Sixteen mutants of a minibinder against an MurNAc-LAA domain protein

The target is the MurNAc-LAA domain-containing protein from Bacillota, possibly a single domain of it.

Target sequence: MALKGVVIDAGHGGSDPGASGNGIVEKDLTLLISKYMYDRLRELGIPTYITRTTDETIDSTERTNRIKNAFGTSKDVIVISNHINAGGANGKNVGKV

Starting binder sequence: GYEVEASSESERVMREMVEPLREIMEELAGLLRRLGLISSYEISLFRDENGILVLRLRLRPPQ

Co-folded model of the target and the binder:
Amino acid sequence: MALKGVVIDAGHGGSDPGASGNGIVEKDLTLLISKYMYDRLRELGIPTYITRTTDETIDSTERTNRIKNAFGTSKDVIVISNHINAGGANGKNVGKV
Amino acid sequence: GYEVEASSESERVMREMVEPLREIMEELAGLLRRLGLISSYEISLFRDENGILVLRLRLRPPQ
Repeated sequence: MALKGVVIDAGHGGSDPGASGNGIVEKDLTLLISKYMYDRLRELGIPTYITRTTDETIDSTERTNRIKNAFGTSKDVIVISNHINAGGANGKNVGKV
Repeated sequence: GYEVEASSESERVMREMVEPLREIMEELAGLLRRLGLISSYEISLFRDENGILVLRLRLRPPQ
């Protein structure tokens, strides 16, 4: 009766473009949260995989494959999905000069 | 709170595993909101079509 592992999906709003100018804060937030959770789960002794540790964007097919390949697809796996929703006026004002 | 069938110790174990994960999420999201880096956040817990337990954090950027 043991958790097989936790997959941390460091999303980017993958289908939604991040700010192209100076939107570092927005795309860095999902990665920051995911890395922090990764470290905290390691401290707790929980088997943990993270889908990315860089600021690159993963398309949805590749992301799904990484999630499935980490610990398999079973009810004993938890996926933590960290995403930023870029709705509203987002993207127009970020990085503008 | 999710309803639990009366027969499963595995459900108790699952709740134990989720609680610290949710607490970490709440701490981080709350801090980001107090710092003004996000305007709001949602945390949801659900099983997908394959039965995989998903803990989802959705952040909203500041306006």

Every structure and every outcome below was computed by a structural model, not measured; the effects are likely but unverified.

The first mutant carried Leu21Arg, Glu27Ile and Leu53Asp, set against the starting design as the parent sequence. If the binder takes on these three mutations, its engagement with the target will likely be badly impaired. In the parent sequence, Leu21 on the binder's first helix packed against target Leu41, Ile78 and Ile80. Leu53, on the second strand, packed on target Ile78 and shared a backbone hydrogen bond with target Val79, while Glu27 had no steady partner. The mutant gave no binding arrangement that could be trusted, so its new contacts can't be read. Placing charge at two greasy contact points probably hurt, though the shares can't be separated. The parent sequence stayed.

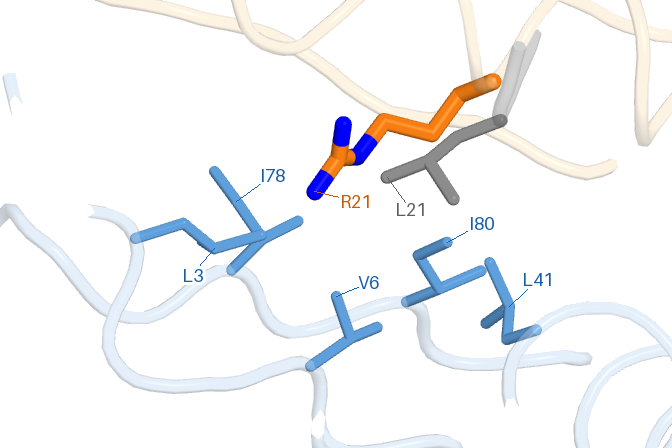
Leu21Arg in close-up, with the old side chain in gray, the new one in orange and target residues Leu3, Val6, Leu41, Ile78 and Ile80 in blue. Here and below, any dashes link polar atoms that lie close in one sampled model; only those that persist from model to model count as bonds in the text.

The second mutant combined Ile24Thr on the first helix with Leu55Met on the second strand. I'd call the pair a clear loser for binding the target, as predicted. Ile24 had packed on target Met37, and Leu55 had paired through its backbone with target Val79 and Ser81. Once again the model settled on no dependable placement, leaving the new contacts unknown. Threonine is smaller and more polar than isoleucine, which may have weakened the hold on Met37; nothing here shows what the methionine did. The parent sequence was unchanged.

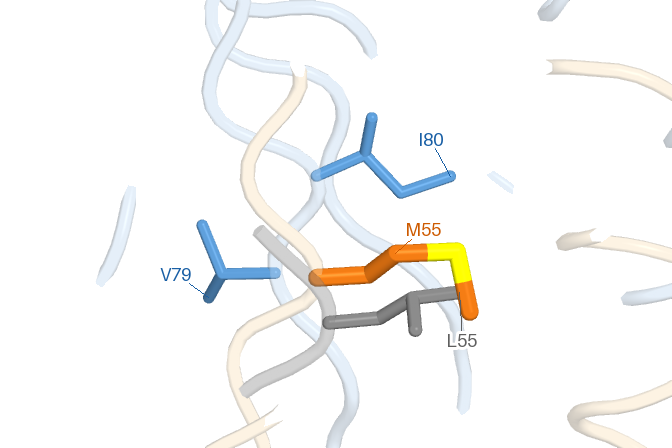
Leu55Met in close-up, with target residues Val79 and Ile80.

Next came Glu27Ile on the first helix and Arg56Phe on the second strand. The double variant's affinity probably rises above the running best. Binder residue 27 touched nothing steadily on the target before or after. Arg56 had packed on target Ser81; Phe56 kept that contact and added target His83. Elsewhere, binder Leu21 gained target Met37 and Leu32 gained target Leu29. The broad aromatic ring at position 56 plausibly helped by covering more of the target, but the two mutations were not tested apart. Both were carried into the new parent sequence.

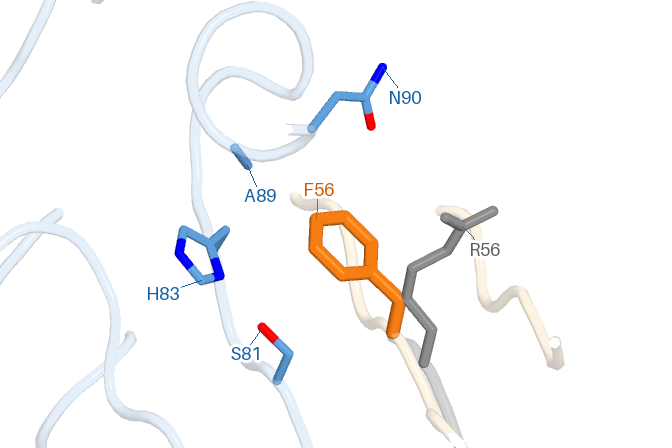
Arg56Phe in close-up, with target residues Ser81, His83, Ala89 and Asn90.

The fourth mutant put Leu21Tyr on the first helix and returned position 56 to arginine with Phe56Arg. If the binder takes on both mutations, its engagement with the target will likely be impaired. Tyr21 kept target Leu41 and Ile80 but lost Met37 and Ile78, and Arg56 kept Ser81 but lost His83. Binder Ile52 picked up target Ile78, while Ile24 let go of Met37 and Leu57 of Asn82. The tyrosine's polar hydroxyl may sit poorly in such a greasy patch, though the change at position 56 could equally account for the drop. The parent sequence stood.

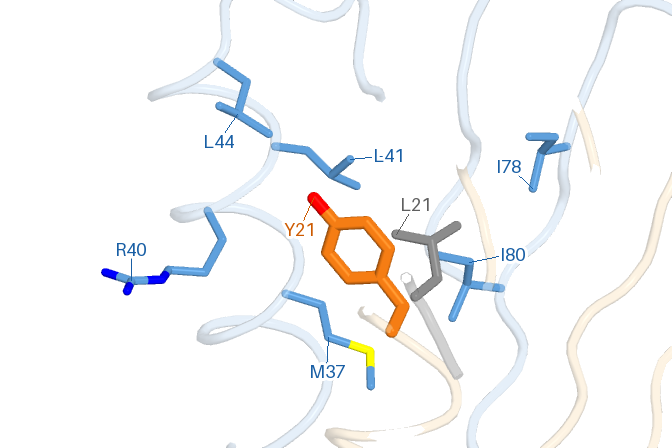
Leu21Tyr in close-up, with target residues Met37, Arg40, Leu41, Leu44, Ile78 and Ile80.

Then two neighbors on the second strand were trimmed together, Val54Ala and Leu55Ala. I'd call this pair a heavy loser for binding the target, on the model's prediction. Val54 had only grazed target Val79, whereas Leu55 had backbone hydrogen bonds with target Val79 and Ser81. No reliable arrangement emerged for the mutant, so the fate of those bonds is unknown. Alanine offers less greasy surface than valine or leucine, which may have mattered, but the contacts don't settle it. Neither mutation was kept.

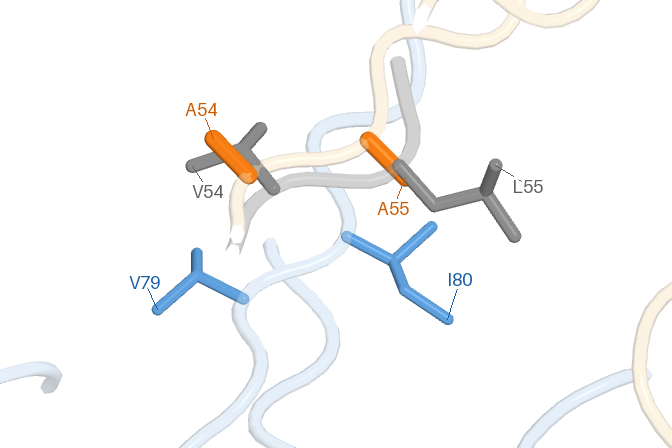
Leu55Ala and Val54Ala in close-up, with target residues Val79 and Ile80.

The sixth mutant joined Val18Ala on the first helix to Leu59Met on the second strand. The double variant's affinity probably rises above the running best. Val18 had packed on target Ile78, which Ala18 scarcely reached. Met59 kept its predecessor's contact with target Ile84 and its backbone hydrogen bonds with His83 and Asn85, and added Thr30 and Ile33. Binder Leu28 gained target Met37 and Leu55 gained Ile80, while Leu21, Ile24 and Leu32 each lost a contact. The long, flexible methionine may explain the gain, but the pair was never split. Both mutations entered the parent sequence.

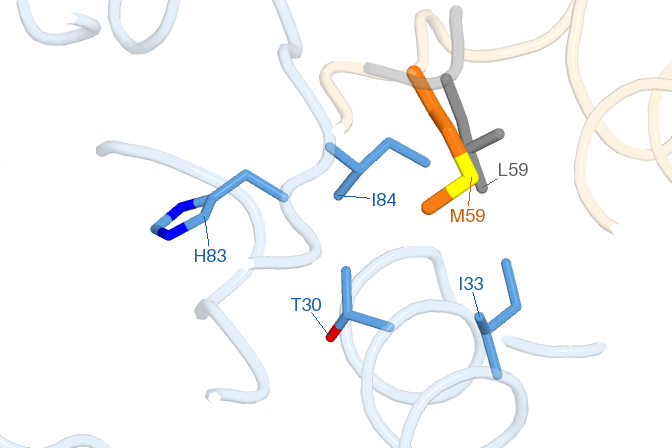
Leu59Met in close-up, with target residues Thr30, Ile33, His83 and Ile84.

Asn50Asp, in a loop, was then combined with Ile52Arg and Met59Ile on the second strand. If the binder takes on all three, its engagement with the target will likely be badly impaired. Asp50 still packed on target Thr73, and Arg52 still lay against target Thr73, Val77 and Val79. Ile59 kept Ile84 and gained Leu29, but lost Thr30, Ile33 and the backbone hydrogen bonds with His83 and Asn85. Arginine's charge beside two valines is a plausible cost, as is the damage around position 59; the trio doesn't tell them apart. The parent sequence remained.

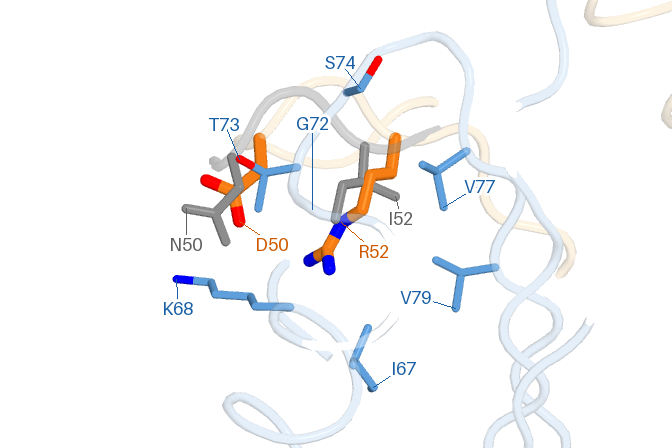
Ile52Arg and Asn50Asp in close-up, with target residues Ile67, Lys68, Gly72, Thr73, Ser74, Val77 and Val79.

The eighth mutant paired Met25Ile on the first helix with Arg47His on the first strand. I'd call it a predicted loser for binding the target, and by a wide margin. Met25 had packed on target Met37 and Ile80; Ile25 only brushed Met37. Arg47 had packed on target Lys75 and hydrogen-bonded to its backbone, and His47 held neither contact. The whole binder shifted, with Ile24 gaining target Tyr36, Arg40 and Leu41 while Met14 lost Asp76 and Ile78. Histidine's shorter side chain may have given up the anchor at Lys75, though Met25Ile shares the blame. Neither was carried forward.

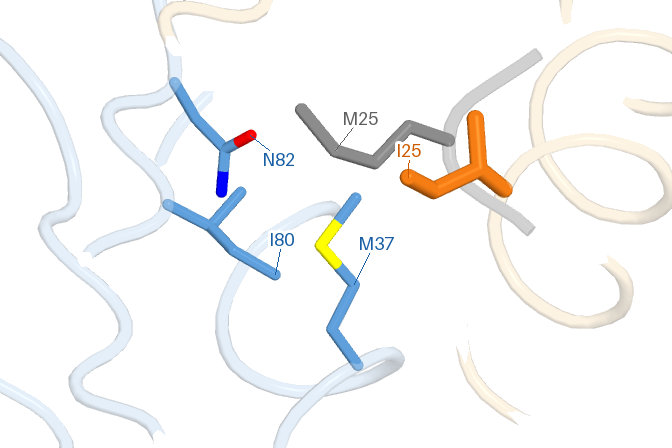
Met25Ile in close-up, with target residues Met37, Ile80 and Asn82.

Three mutations followed together: Ile24Ser on the first helix, with Ile38Phe and Pro61Val in loops. The triple variant's affinity probably sinks below the running best. Ser24 lost the light touch that Ile24 had on target Met37 and Leu41. Phe38 packed on target Leu29, and Val61 exchanged Ala86 for Ile84 and a backbone hydrogen bond with Asn85. Binder Leu21 also lost target Leu41. Small, polar serine suits a greasy neighborhood poorly, which may have outweighed the new contacts, but the mutations weren't separated. The parent sequence held.

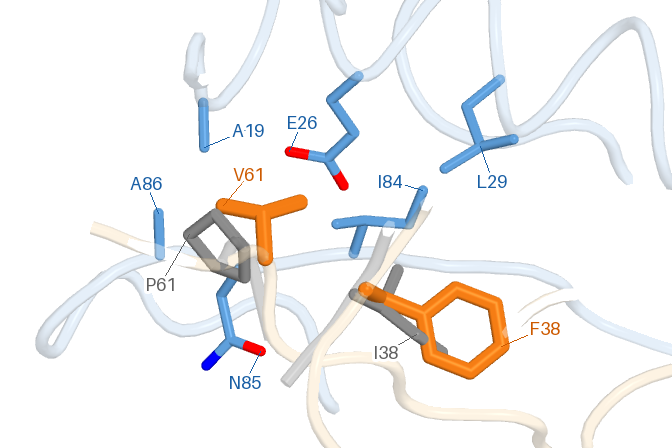
Pro61Val and Ile38Phe in close-up, with target residues Ala19, Glu26, Leu29, Ile84, Asn85 and Ala86.

The tenth mutant placed Ile52Arg, Phe56Arg and Met59Ile along the second strand. If the binder takes on this set, its engagement with the target will likely be severely impaired. Arg52 again kept target Thr73, Val77 and Val79. Arg56 kept Ser81 but lost His83, Val94 and Val97, and Ile59 held only Leu29, without its former backbone hydrogen bonds to His83 and Asn85. Replacing an aromatic ring with a charged chain at position 56 probably contributed, alongside the losses at 59. None of the three was kept.

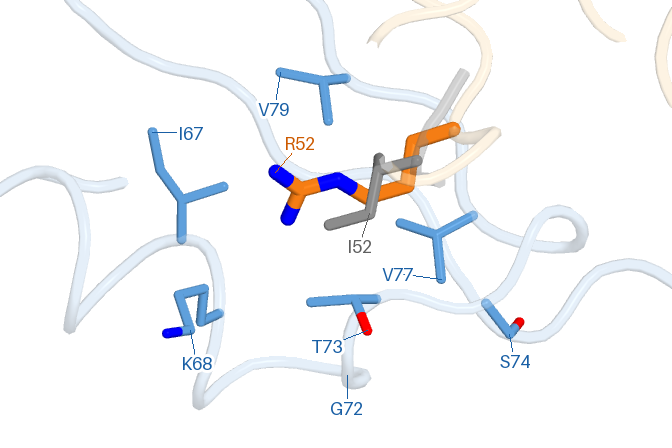
Ile52Arg in close-up, with target residues Ile67, Lys68, Gly72, Thr73, Ser74, Val77 and Val79.

Three first-helix mutations came next: Met17Trp, Ile24Met and Met25Asn. I'd call the trio a predicted winner for binding the target. Trp17 kept target Leu3 and swapped Met1 for Ile46. Met24 packed firmly on target Met37, where Ile24 had made only light contact. Asn25 kept Met37, gave up Ile80 and formed a hydrogen bond with target Asn82. That polar match is one plausible source of the gain, but the credit belongs to the group. All three joined the parent sequence.

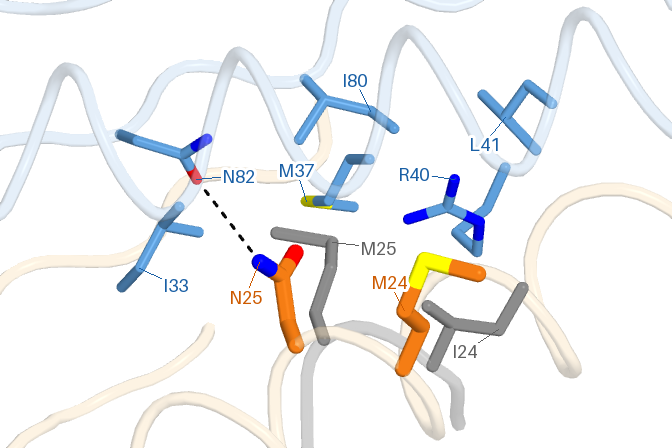
Met25Asn and Ile24Met in close-up, with target residues Ile33, Met37, Arg40, Leu41, Ile80 and Asn82.

The twelfth mutant carried Tyr2Glu and Leu21Phe on the first helix and Leu55Ile on the second strand. The variant's affinity probably stays about level with the running best. Position 2 had no steady target contact in either form. Phe21 kept target Leu41, Ile78 and Ile80 and added Val6 and Ile46. Ile55 kept its backbone hydrogen bonds with Val79 and Ser81 and its packing on Ile80, adding Ile78. The swaps preserved greasy character, which may be why little changed, although the extra contacts brought no clear gain. The parent sequence was retained.

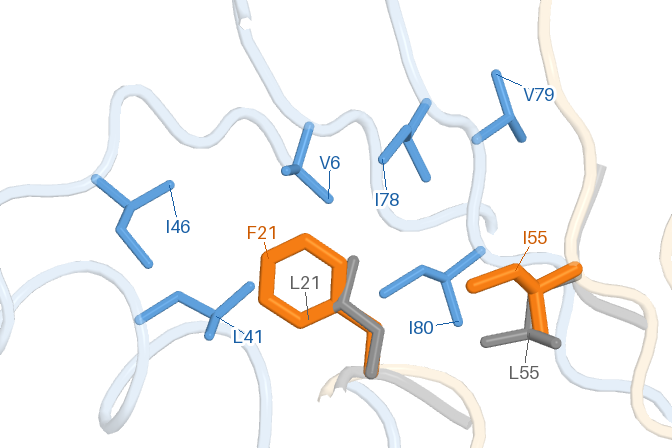
Leu21Phe and Leu55Ile in close-up, with target residues Val6, Leu41, Ile46, Ile78, Val79 and Ile80.

Leu21Phe then appeared with Phe56Arg. If the binder takes on both, its engagement with the target will likely be strongly impaired. Phe21 again kept its predecessor's contacts and added target Val6. Arg56 kept Ser81 but lost His83 and Val94, and binder Asn25 lost its hydrogen bond to target Asn82. Since Phe21 had been tolerated in the previous mutant, the loss of the aromatic ring at 56 is the likelier cause, though not a proven one. Both mutations were dropped.

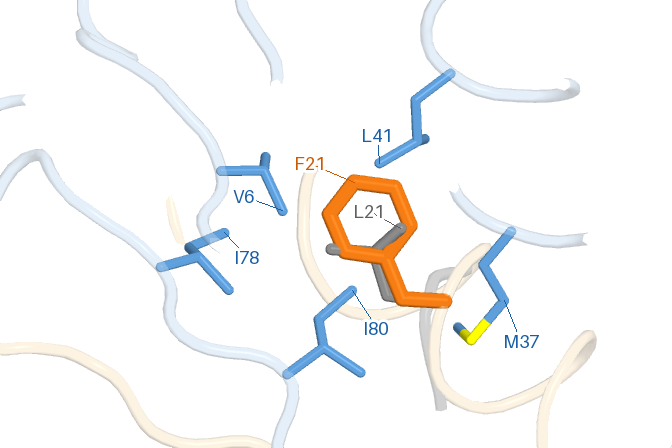
Leu21Phe in close-up, with target residues Val6, Met37, Leu41, Ile78 and Ile80.

The fourteenth mutant combined Leu21Phe, Asn50Asp and Leu55Ile. I'd call it roughly neutral for binding the target, again as a prediction. Phe21 and Ile55 made the same added contacts as two mutants earlier, and Asp50 kept target Thr73. Binder Leu37 gained target Ile24, while Trp17 lost Ile46 and Leu32 lost Leu29. Greasy-for-greasy exchange at 21 and 55 probably explains the small effect. The parent sequence was left as it was.

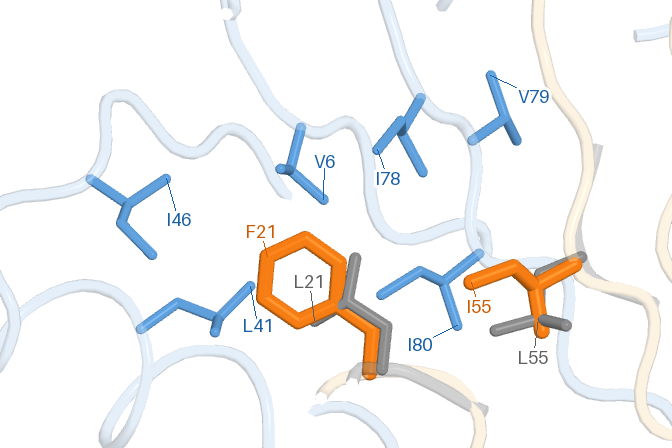
Leu21Phe and Leu55Ile, from the mutant with Asn50Asp, in close-up with target residues Val6, Leu41, Ile46, Ile78, Val79 and Ile80.

Next were Leu32Lys on the first helix, Arg47Asn on the first strand and Arg58His on the second. The triple variant's affinity probably sinks far below the running best. Lys32 lost target Leu29 and Ile33, and Asn47 lost both the packing on Lys75 and the hydrogen bond to its backbone. Arg58 had packed on Asn85 and hydrogen-bonded to the backbone of Gly88; His58 merely skimmed His83 and Asn85. The binder shifted, and Met14 lost Leu3, Asp76 and Ile78. Losing two long arginine side chains plausibly loosened its grip, with Lys32 a further suspect. Nothing was carried forward.

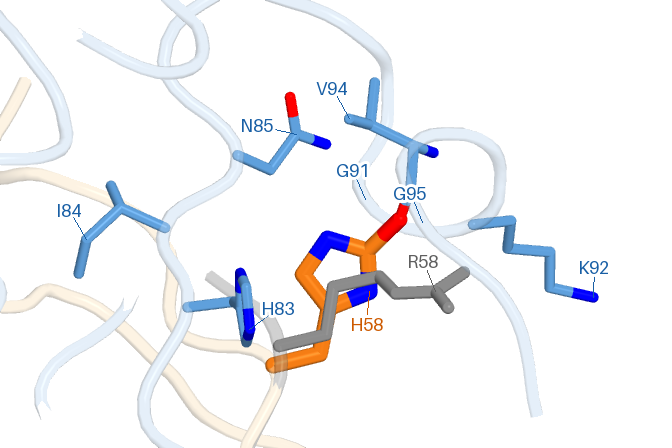
Arg58His in close-up, with target residues His83, Ile84, Asn85, Gly91, Lys92, Val94 and Gly95.

The last mutant joined Ser7Glu on the first helix to Leu55Thr on the second strand. If the binder takes on both, its engagement with the target will likely be badly impaired. Thr55 kept the backbone hydrogen bonds with target Val79 and Ser81 but lost Ile80. Glu7 lost Ser7's faint touch on Lys75, binder Glu9 came near the like-charged Asp76, and Met14 lost Leu3, Asp76 and Ile78. Threonine's more polar side chain may be a poor substitute beside Ile80, but Ser7Glu was never tested alone. The parent sequence therefore stood as the overall best, with Met17Trp, Val18Ala, Ile24Met, Met25Asn, Glu27Ile, Arg56Phe and Leu59Met, and it was predicted to bind far better than the starting design.

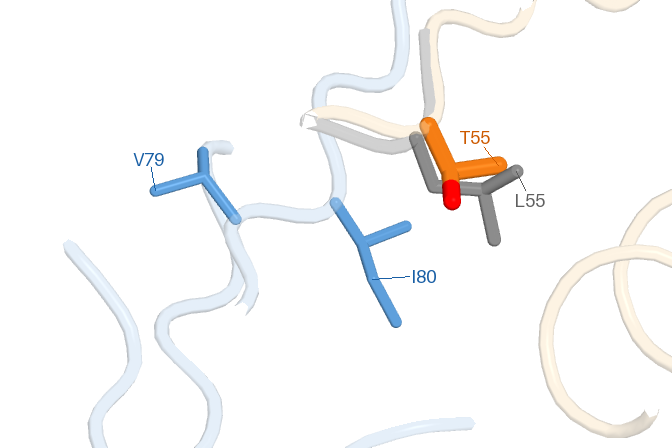
Leu55Thr in close-up, with target residues Val79 and Ile80.

Final binder sequence: GYEVEASSESERVMREWAEPLREMNEILAGLLRRLGLISSYEISLFRDENGILVLFLRMRPPQ

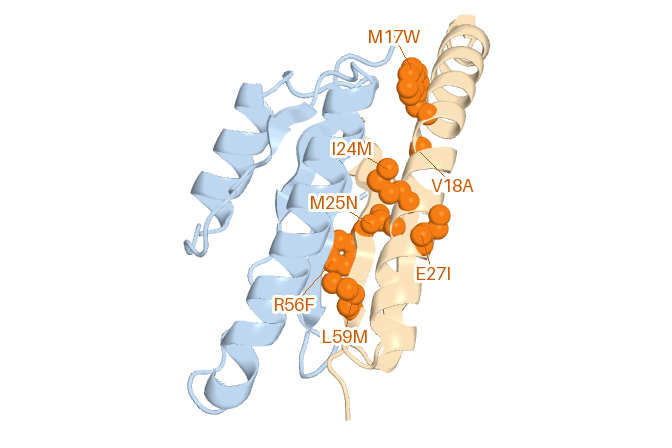
The whole final complex, with the target in pale blue, the binder in pale orange and the side chains that differ from the start as orange spheres.

The predictions favor a binder that lays a greasy helix and a well-paired strand against this target. On the helix, position 21 wants leucine or phenylalanine against target Leu41, Ile78 and Ile80; arginine and tyrosine both appeared in weaker mutants. Leu32 suits target Leu29 and Ile33. Met24 and Asn25 face Met37, with Asn25 also reaching Asn82, while serine or threonine at 24 is best avoided. On the second strand, position 55 accepts leucine or isoleucine, whereas methionine, alanine and threonine all came with large predicted losses. Phenylalanine at 56 has the steadiest support, since every return to arginine accompanied a decline. Methionine at 59 looks better than isoleucine, and isoleucine at 52 better than arginine, but those two replacements were only ever tried together. Arg47 and Arg58 are worth keeping for their hydrogen bonds to the backbones of Lys75 and Gly88. Position 50 seems to tolerate asparagine or aspartate beside Thr73. Most of these mutations traveled in company, so each preference is a lead to test singly.